Antibody Fv design against an HTH cro/C1-type protein

The target is an HTH cro/C1-type domain-containing protein from Bacillota. The site covers a helix near its N-terminus and the adjoining loops, with a few residues from later in the chain.

Target sequence: MANLNYPMLYIARKEKGDTQRKVAQKLGISPQRYQLKESGKAHFTLPEAKILSEMYGMSIDDLFSKNIKVGS

Starting design: VH: QVQLVQSGAEVKKPGASVKVSCKASGYTDTYEFNHWVRQAPGQGLEWMGYILQQTGYTKYNEKFKGKATMTSDTSASTAYMELSSLRSDDTAVYYCARDSYDGGAFLYWGQGTTVTVSS VL: DIVMTQSPSTLSASVGDRVTITCKASQSKDVVLAWYQQKPGKAPKLLISDGSDIESGVPSRFSGSGSGTEFTLTISSLQPDDFATYFCQQVDWGLLTFGQGTKLEIK

In silico complex, binder last:
């Protein structure tokens, strides 16, 4: 099963070209910890979600949506 | 670890089309960005676009819109690129490439498919 | 719409030399940069991601640095296996651009 808990976050990160290491550094956490959060095995805090929202220029609701909303 | 295996070399006449395949082996557990990169003889690398395999969403380099069509078969772990209305200047090696789950740059490359268009 | 310009286009060097290849972006924003090595008849091989992160299995003589608009790939002591063509690559919101390449050849 290749489904992600946060597919829009994954897509945004990949389109920006960011590694998980780079994002983890921005959040002040380890790369391993970030991977757990992105895959849904751990939760993001609200401050982390706000940082990610700013990084990717997406609302928290859109960025953490389980529905893929690929724009044109 | 992922291994990308591409279909074999093709020789085509102008006006024909060709469909190149890129099959992934190893495991995949996420949405996969399958990129295509062109290299004409003696030239540099040109990014052509990607397909996000699970969704079928594509993003093309503007230069290749109308020339290339990217599709995928997620159940077979295979991405495809079809080139239409071939011209001699479409002669090139075509690579598929993927980044890792961690992201960033293209860690995984297919061996390349040579497409020769001769009149 | 970022253009990546590599310099020099061709570099002649001897084994043991320190060499530097430069990649300049036309814009200063949010450049995520990688370096690839390509030998004739082979697919490119990733050397460095995110400007400076050396990939597993890549010799430590390779290093990447830079930020903003200018990035460098350095080979601290050139070995025979290093004669190849080098490409930089950037990513800008799903759009990817390669530099035109630098051919590193034996002097």
């Amino acid at each position: 099963m290749a489904n992600l808990n946060y597919p829009m976050l994954y897509i945004a990160r990949k389109e920006k070209g960011d590694t998980q290491r780079k994002v983890a550094q921005k959040l002040g956490i380890s790369p391993q910890r970030y991977q757990l959060k992105e895959s849904g095995k751990a939760h993001f805090t609200l401050p982390e979600a706000k940082i990610l929202s700013e990084m990717y220029g997406m609302s928290i609701d859109d960025l953490f949506s389980k529905n893929i909303k690929v724009g044109s | 670890q992922v291994q990308l295996v591409q279909s074999g070399a093709e020789v085509k006449k102008p006006g024909a089309s060709v469909k190149v395949s890129c099959k992934a082996s190893g495991y995949t557990d996420t949405y996969e960005f399958n990129h295509w990169v062109r290299q004409a003889p003696g030239q540099g690398l040109e990014w052509m676009g990607y397909i996000l395999q699970q969704t079928g969403y594509t993003k093309y380099n503007e230069k290749f819109k109308g020339k290339a069509t990217m599709t995928s078969d997620t159940s077979a772990s295979t991405a495809y690129m079809e080139l239409s209305s071939l011209r001699s200047d479409d002669t090139a090696v075509y690579y598929c490439a993927r980044d890792s789950y961690d992201g960033g740059a293209f860690l995984y490359w297919g061996q390349g498919t040579t497409v020769t268009v001769s009149s | 719409d970022i253009v990546m310009t590599q310099s020099p286009s061709t570099l002649s060097a001897s084994v043991g030399d320190r060499v530097t290849i430069t990649c300049k972006a036309s814009q200063s924003k949010d450049v995520v940069l990688a370096w690839y090595q390509q030998k004739p008849g082979k697919a490119p091989k990733l050397l460095i991601s995110d400007g400076s992160d050396i990939e597993s299995g890549v010799p430590s003589r390779f290093s990447g640095s830079g930020s903003g608009t200018e990035f460098t790939l350095t080979i601290s002591s050139l070995q025979p296996d290093d004669f190849a063509t080098y490409f930089c690559q950037q990513v800008d919101w799903g759009l990817l651009t390669f530099g035109q390449g630098t051919k590193l050849e034996i002097k």

Every verdict on binding here, like every structure, comes from computation rather than experiment. Binder residues are labelled heavy or light and numbered sequentially along each chain, not by an antibody scheme.

At the start, heavy F33 lies against target Y10, I11 and K14, and heavy D99 pairs with the charge of K14. Target E15 forms a salt bridge with heavy K59, a hydrogen bond with heavy Y50, and backbone hydrogen bonds with light W93 and G94. Each round modifies the best design so far, the incumbent.

1. Heavy Y31->K and F33->L in CDR-H1 come with heavy D102->S in CDR-H3 and light W93->Y in CDR-L3. The design underperforms the start by a wide margin in silico. No reliable pose emerges, so the new contacts are unknown. The original aromatics cover target L4, Y10, I11, K14, K16 and Y56, and heavy D102 meets target T19 and Q20. Disturbing so much packing at once plausibly costs the fit.

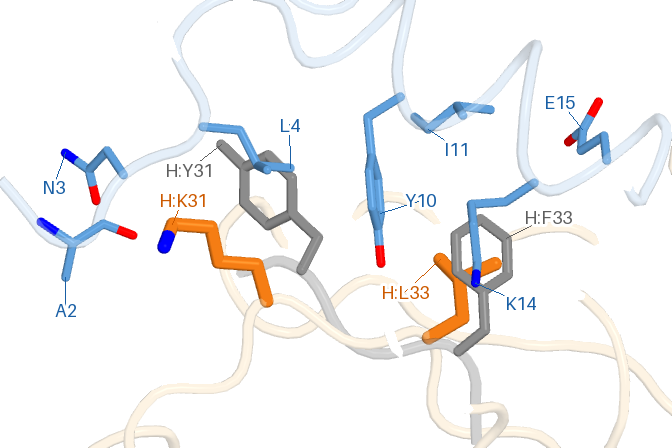
Heavy Y31->K and F33->L near target L4, Y10, I11 and K14, with old side chains gray, new ones orange and target residues blue. Here and below, any dashes link polar atoms that lie close in one sampled model; only those that persist from model to model count as bonds in the text.

2. The changes are heavy D29->T and Y31->P in CDR-H1, heavy Y50->R in CDR-H2 and light D50->P in CDR-L2. The modelled interface deteriorates, and the start remains the incumbent. The new pose is uncertain, but the side chains that bond to target E15 (heavy Y50) and K22 (light D50) are gone. The prolines may also distort their loops.

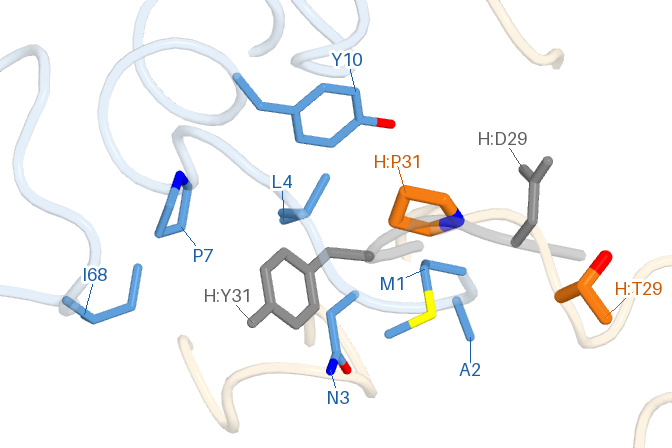
Heavy Y31->P and D29->T near target M1, A2, L4 and Y10.

3. This round combines heavy T55->V in CDR-H2, heavy G104->M and F106->L in CDR-H3, and light D53->Y in CDR-L2. It outperforms the incumbent in silico, and all four changes carry forward. Where glycine only grazes target G17, heavy M104 rests against target K14 and E15, plausibly covering their aliphatic stems. Heavy V55 keeps the contact with target I68, now with a wholly nonpolar side chain, while heavy L106 and light Y53 make no lasting contact. Elsewhere, heavy Y57 gains packing and a hydrogen bond with target E15, and light D30 stops packing against target K16. No single change can take the credit.

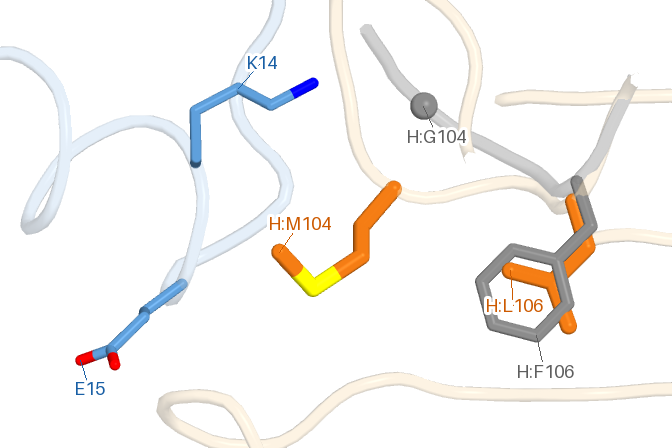
Heavy G104->M and F106->L with target K14 and E15, the old binder laid onto the new pose.

4. Heavy Y101->V is made alone in CDR-H3. The modelled interface improves, giving a new incumbent. The residue's backbone hydrogen bond moves from target K14 to R13, and heavy D102 gives up its packing against target Q20. Valine adds no packing of its own, so the benefit may lie in how a compact, branched residue sets the loop.

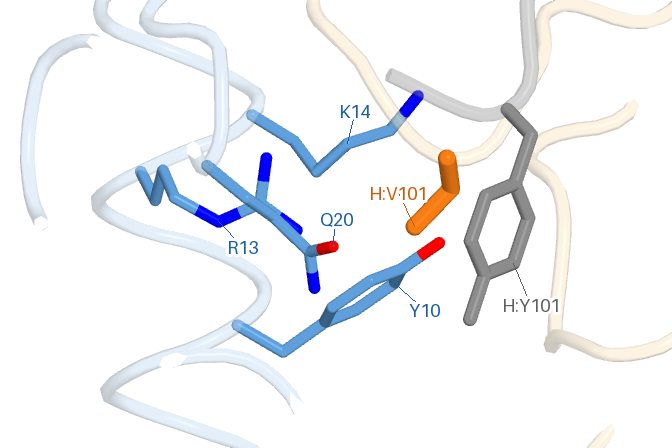
Heavy Y101->V beside target Y10, R13, K14 and Q20.

5. With heavy T28->W, K59->Y and G103->H, one in each heavy CDR, plus light G94->K in CDR-L3, the design underperforms in silico. Heavy W28 finds no steady partner, and heavy Y59 cannot keep the salt bridge to target E15. Heavy H103 trades a backbone hydrogen bond with target K14 for contact with T19, while the incumbent's salt bridge from heavy D102 to target R13 disappears. Light K94 adds packing against target E15, apparently too little to repay the lost charge pairs.

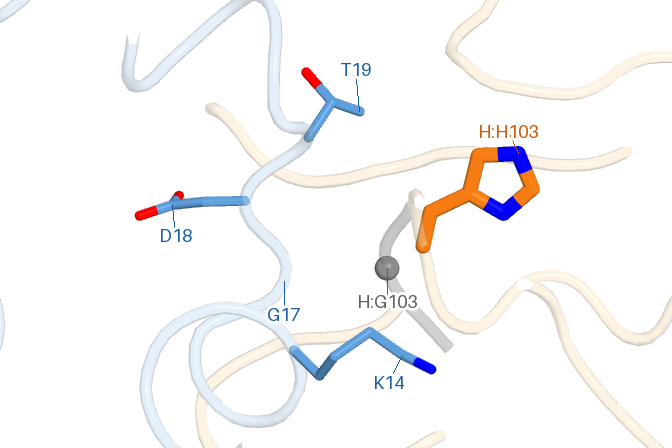
Heavy G103->H near target K14, G17, D18 and T19.

6. Light D92->S, in CDR-L3, leaves the modelled interface essentially level and is not kept. Either residue only brushes target E15, which suggests that the negative charge here matters little.

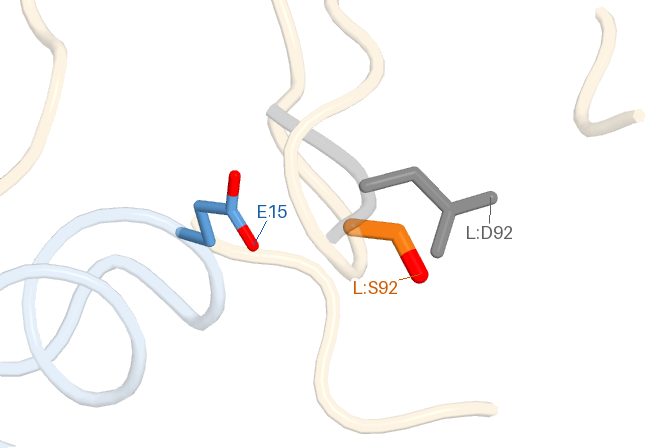
Light D92->S beside target E15.

7. Heavy Y31->D, in CDR-H1, performs about as well as the incumbent in silico and does not replace it. Aspartate retains the contact with target L4 and the backbone hydrogen bond to Y10, and also reaches A2. The ring seems dispensable, as fits a bond made through the main chain.

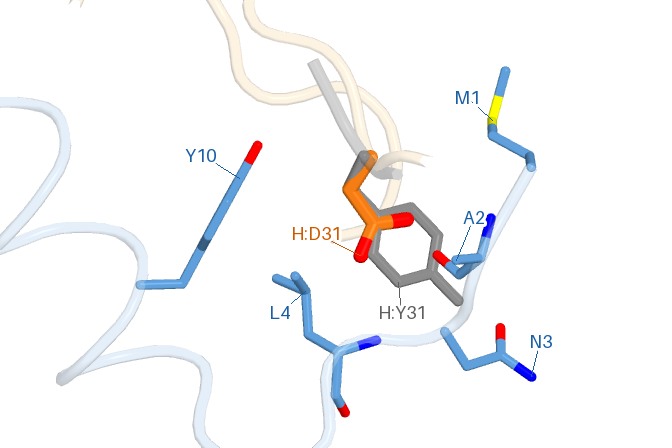
Heavy Y31->D near target A2, L4 and Y10.

8. Heavy L52->N in CDR-H2 joins heavy V101->M and G103->W in CDR-H3 and light W93->K in CDR-L3. The modelled interface deteriorates sharply. Polar heavy N52 loses leucine's contact with target I11, as does heavy F33. Light K93 keeps its backbone bond to target E15 but not tryptophan's packing against K16 and Y56. Heavy M101 and W103 reach target Y10 and T19 respectively, yet the heavy G103 bond to target K14 and the salt bridge to target R13 both go. The new contacts seem a poor exchange.

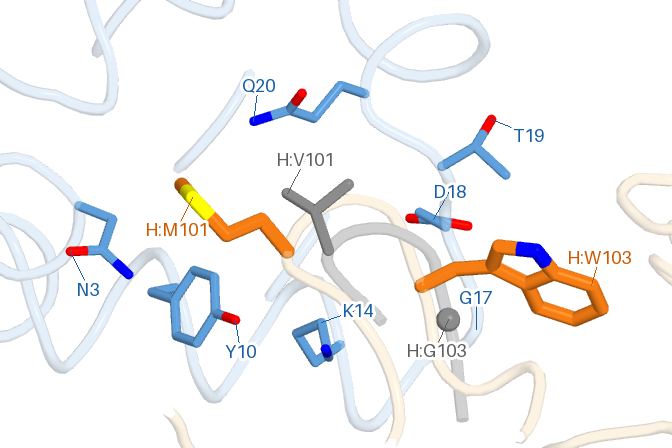
Heavy G103->W and V101->M near target Y10, K14 and T19.

9. Next come heavy F33->Y in CDR-H1, heavy D99->W and V101->D in CDR-H3, and light W93->K in CDR-L3. In silico, the combination severely underperforms the incumbent, and it yields no dependable pose. Tryptophan cannot replace heavy D99 as the charge partner of target K14, and a hydroxyl on heavy F33 may crowd its packing. Neither explanation is tested alone.

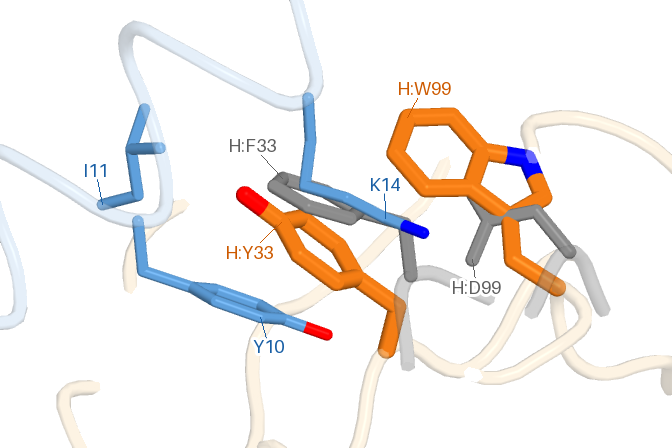
Heavy F33->Y and D99->W near target Y10, I11 and K14.

10. After heavy Y57->H in CDR-H2, the modelled interface deteriorates. Histidine still touches target I11 and hydrogen-bonds to E15, but it no longer packs against that glutamate. Heavy D102 regains contact with target Q20 without making up the difference. The larger tyrosine ring probably matters for the surface it covers as well as for its hydroxyl.

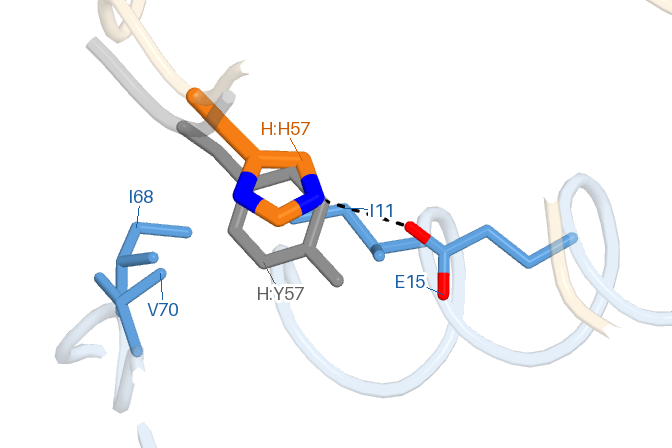
Heavy Y57->H beside target I11, E15 and I68.

11. Heavy V101->Q in CDR-H3 is paired with light G94->A in CDR-L3. The pair underperforms heavily in silico. Glutamine loses the backbone hydrogen bond to target R13 and only skims the helix. Alanine keeps its backbone bond to target E15 and adds packing, but E15 loses its bonds to heavy K59 and light W93. Even a methyl group may unsettle this network, though the two changes cannot be separated.

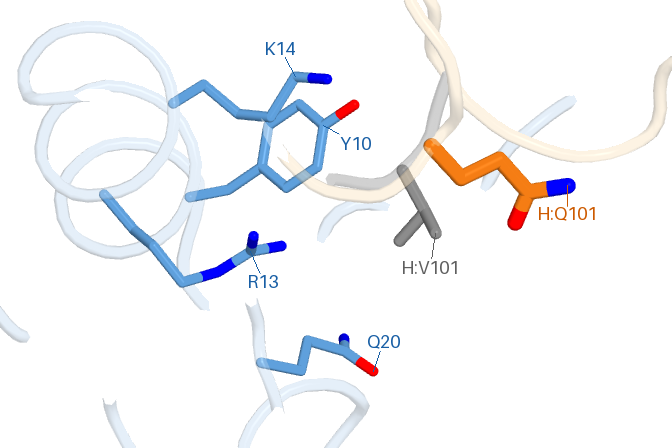
Heavy V101->Q near target Y10, R13 and K14.

12. Heavy V55->W in CDR-H2 and light V91->Y in CDR-L3 bring a large deterioration of the modelled interface. Tryptophan extends from target I68 to L4 and P7, and tyrosine turns glancing contact with target E15, K16 and G17 into packing and a hydrogen bond. However, heavy F33 comes off target I11, heavy Y50 stops packing against target E15, and heavy D102 loses its salt bridge to target R13. The added bulk may lever the binder away from its central contacts.

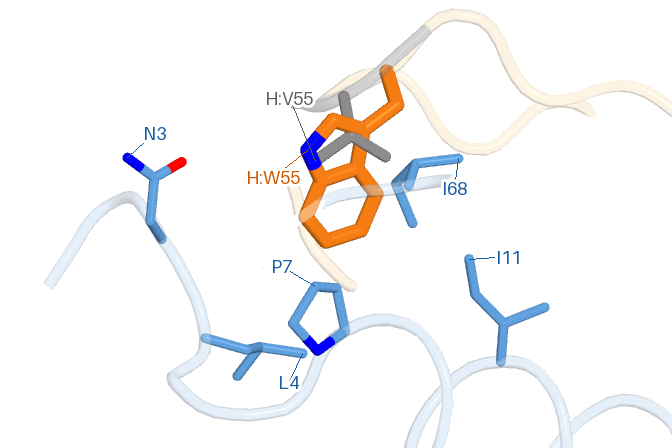
Heavy V55->W near target L4, P7, I11 and I68.

13. Light G94->K, in CDR-L3, is now tried by itself and underperforms the incumbent in silico. Lysine preserves the backbone bond to target E15 and lies against it, but forms no salt bridge, and the one from heavy K59 is lost. The same loss accompanies alanine in round 11, so the likely trouble is having a side chain here at all.

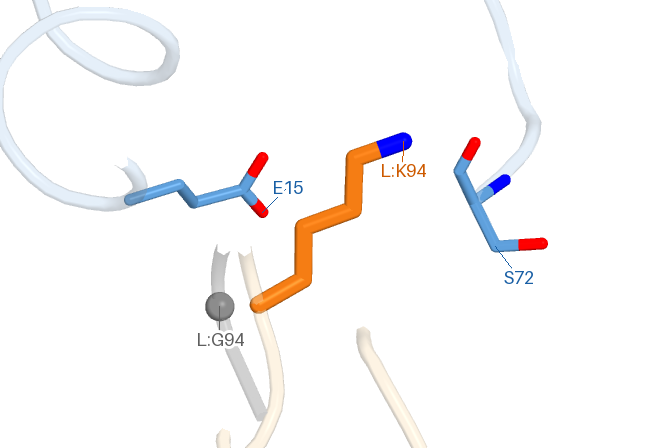
Light G94->K with target E15 and S72.

14. Heavy Y31->N in CDR-H1 comes with heavy T58->I in CDR-H2. The modelled interface improves, and both changes enter the incumbent. Asparagine keeps the contact with target L4 and the backbone bond to Y10, and now packs against Y10, as does heavy L52. Heavy position 58 has no steady target contact before or after. A small neutral residue at heavy 31 may let target Y10 settle closer, although an indirect effect of the isoleucine remains possible.

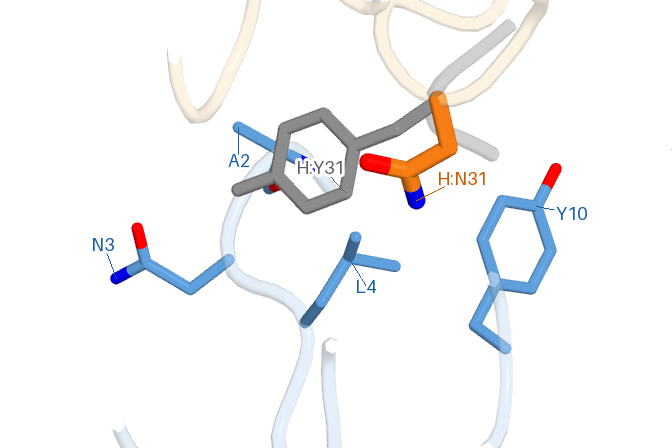
Heavy Y31->N near target A2, N3, L4 and Y10.

15. Heavy L52->F in CDR-H2 accompanies the reversion heavy V101->Y in CDR-H3. The result underperforms in silico and is dropped. Phenylalanine keeps target Y10 and I11 and adds L4, while tyrosine exchanges the backbone bond to target R13 for packing against Y10. Round 4 points to the reversion as a likely cause, leaving the effect of phenylalanine unresolved.

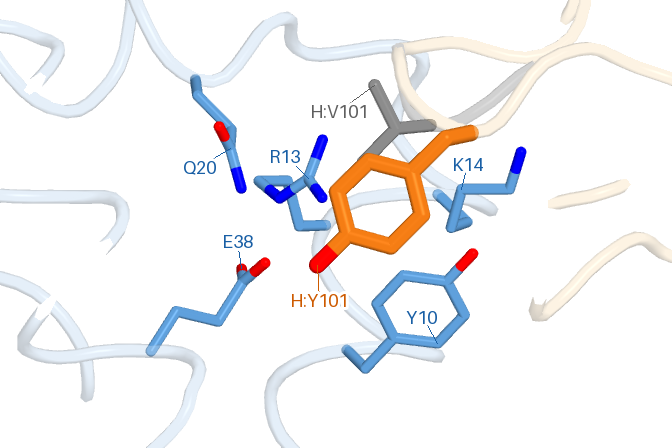
Heavy V101->Y near target Y10, R13, K14 and Q20.

The best design is that of round 14, which far outperforms the start in silico and has a confidently predicted interface. It carries heavy Y31->N, T55->V, T58->I, Y101->V, G104->M and F106->L, with light D53->Y.

Final design: VH: QVQLVQSGAEVKKPGASVKVSCKASGYTDTNEFNHWVRQAPGQGLEWMGYILQQVGYIKYNEKFKGKATMTSDTSASTAYMELSSLRSDDTAVYYCARDSVDGMALLYWGQGTTVTVSS VL: DIVMTQSPSTLSASVGDRVTITCKASQSKDVVLAWYQQKPGKAPKLLISDGSYIESGVPSRFSGSGSGTEFTLTISSLQPDDFATYFCQQVDWGLLTFGQGTKLEIK

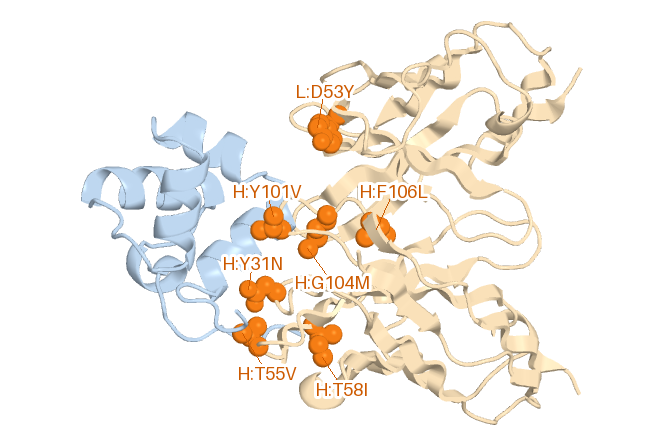
The whole final complex, with the target pale blue, the binder pale orange and side chains that differ from the start as orange spheres.

The predictions favor a binder that matches the charges of target R13, K14 and E15 with heavy D102, D99 and K59 respectively. Backbone hydrogen bonds from heavy S100, V101 and G103 and from light W93 and G94 secure the same stretch. Around target E15, the favored design places tyrosines at heavy 50 and 57 and methionine at heavy 104. Single changes support valine over tyrosine at heavy 101, tyrosine over histidine at heavy 57, and glycine over lysine at light 94.

Beside this polar centre, the models favor nonpolar cover: heavy F33 and L52 on target Y10 and I11, heavy V55 on target I68, and light W93 on target K16 and Y56. A small polar residue fits at heavy 31. Largely on the evidence of combined changes, the predictions argue against replacing the glycines at heavy 103 and light 94, removing the central charge partners, or putting large aromatics at heavy 55 and light 91 together. Extra contact is not expected to help binding when it displaces the bonds to target R13, K14 and E15.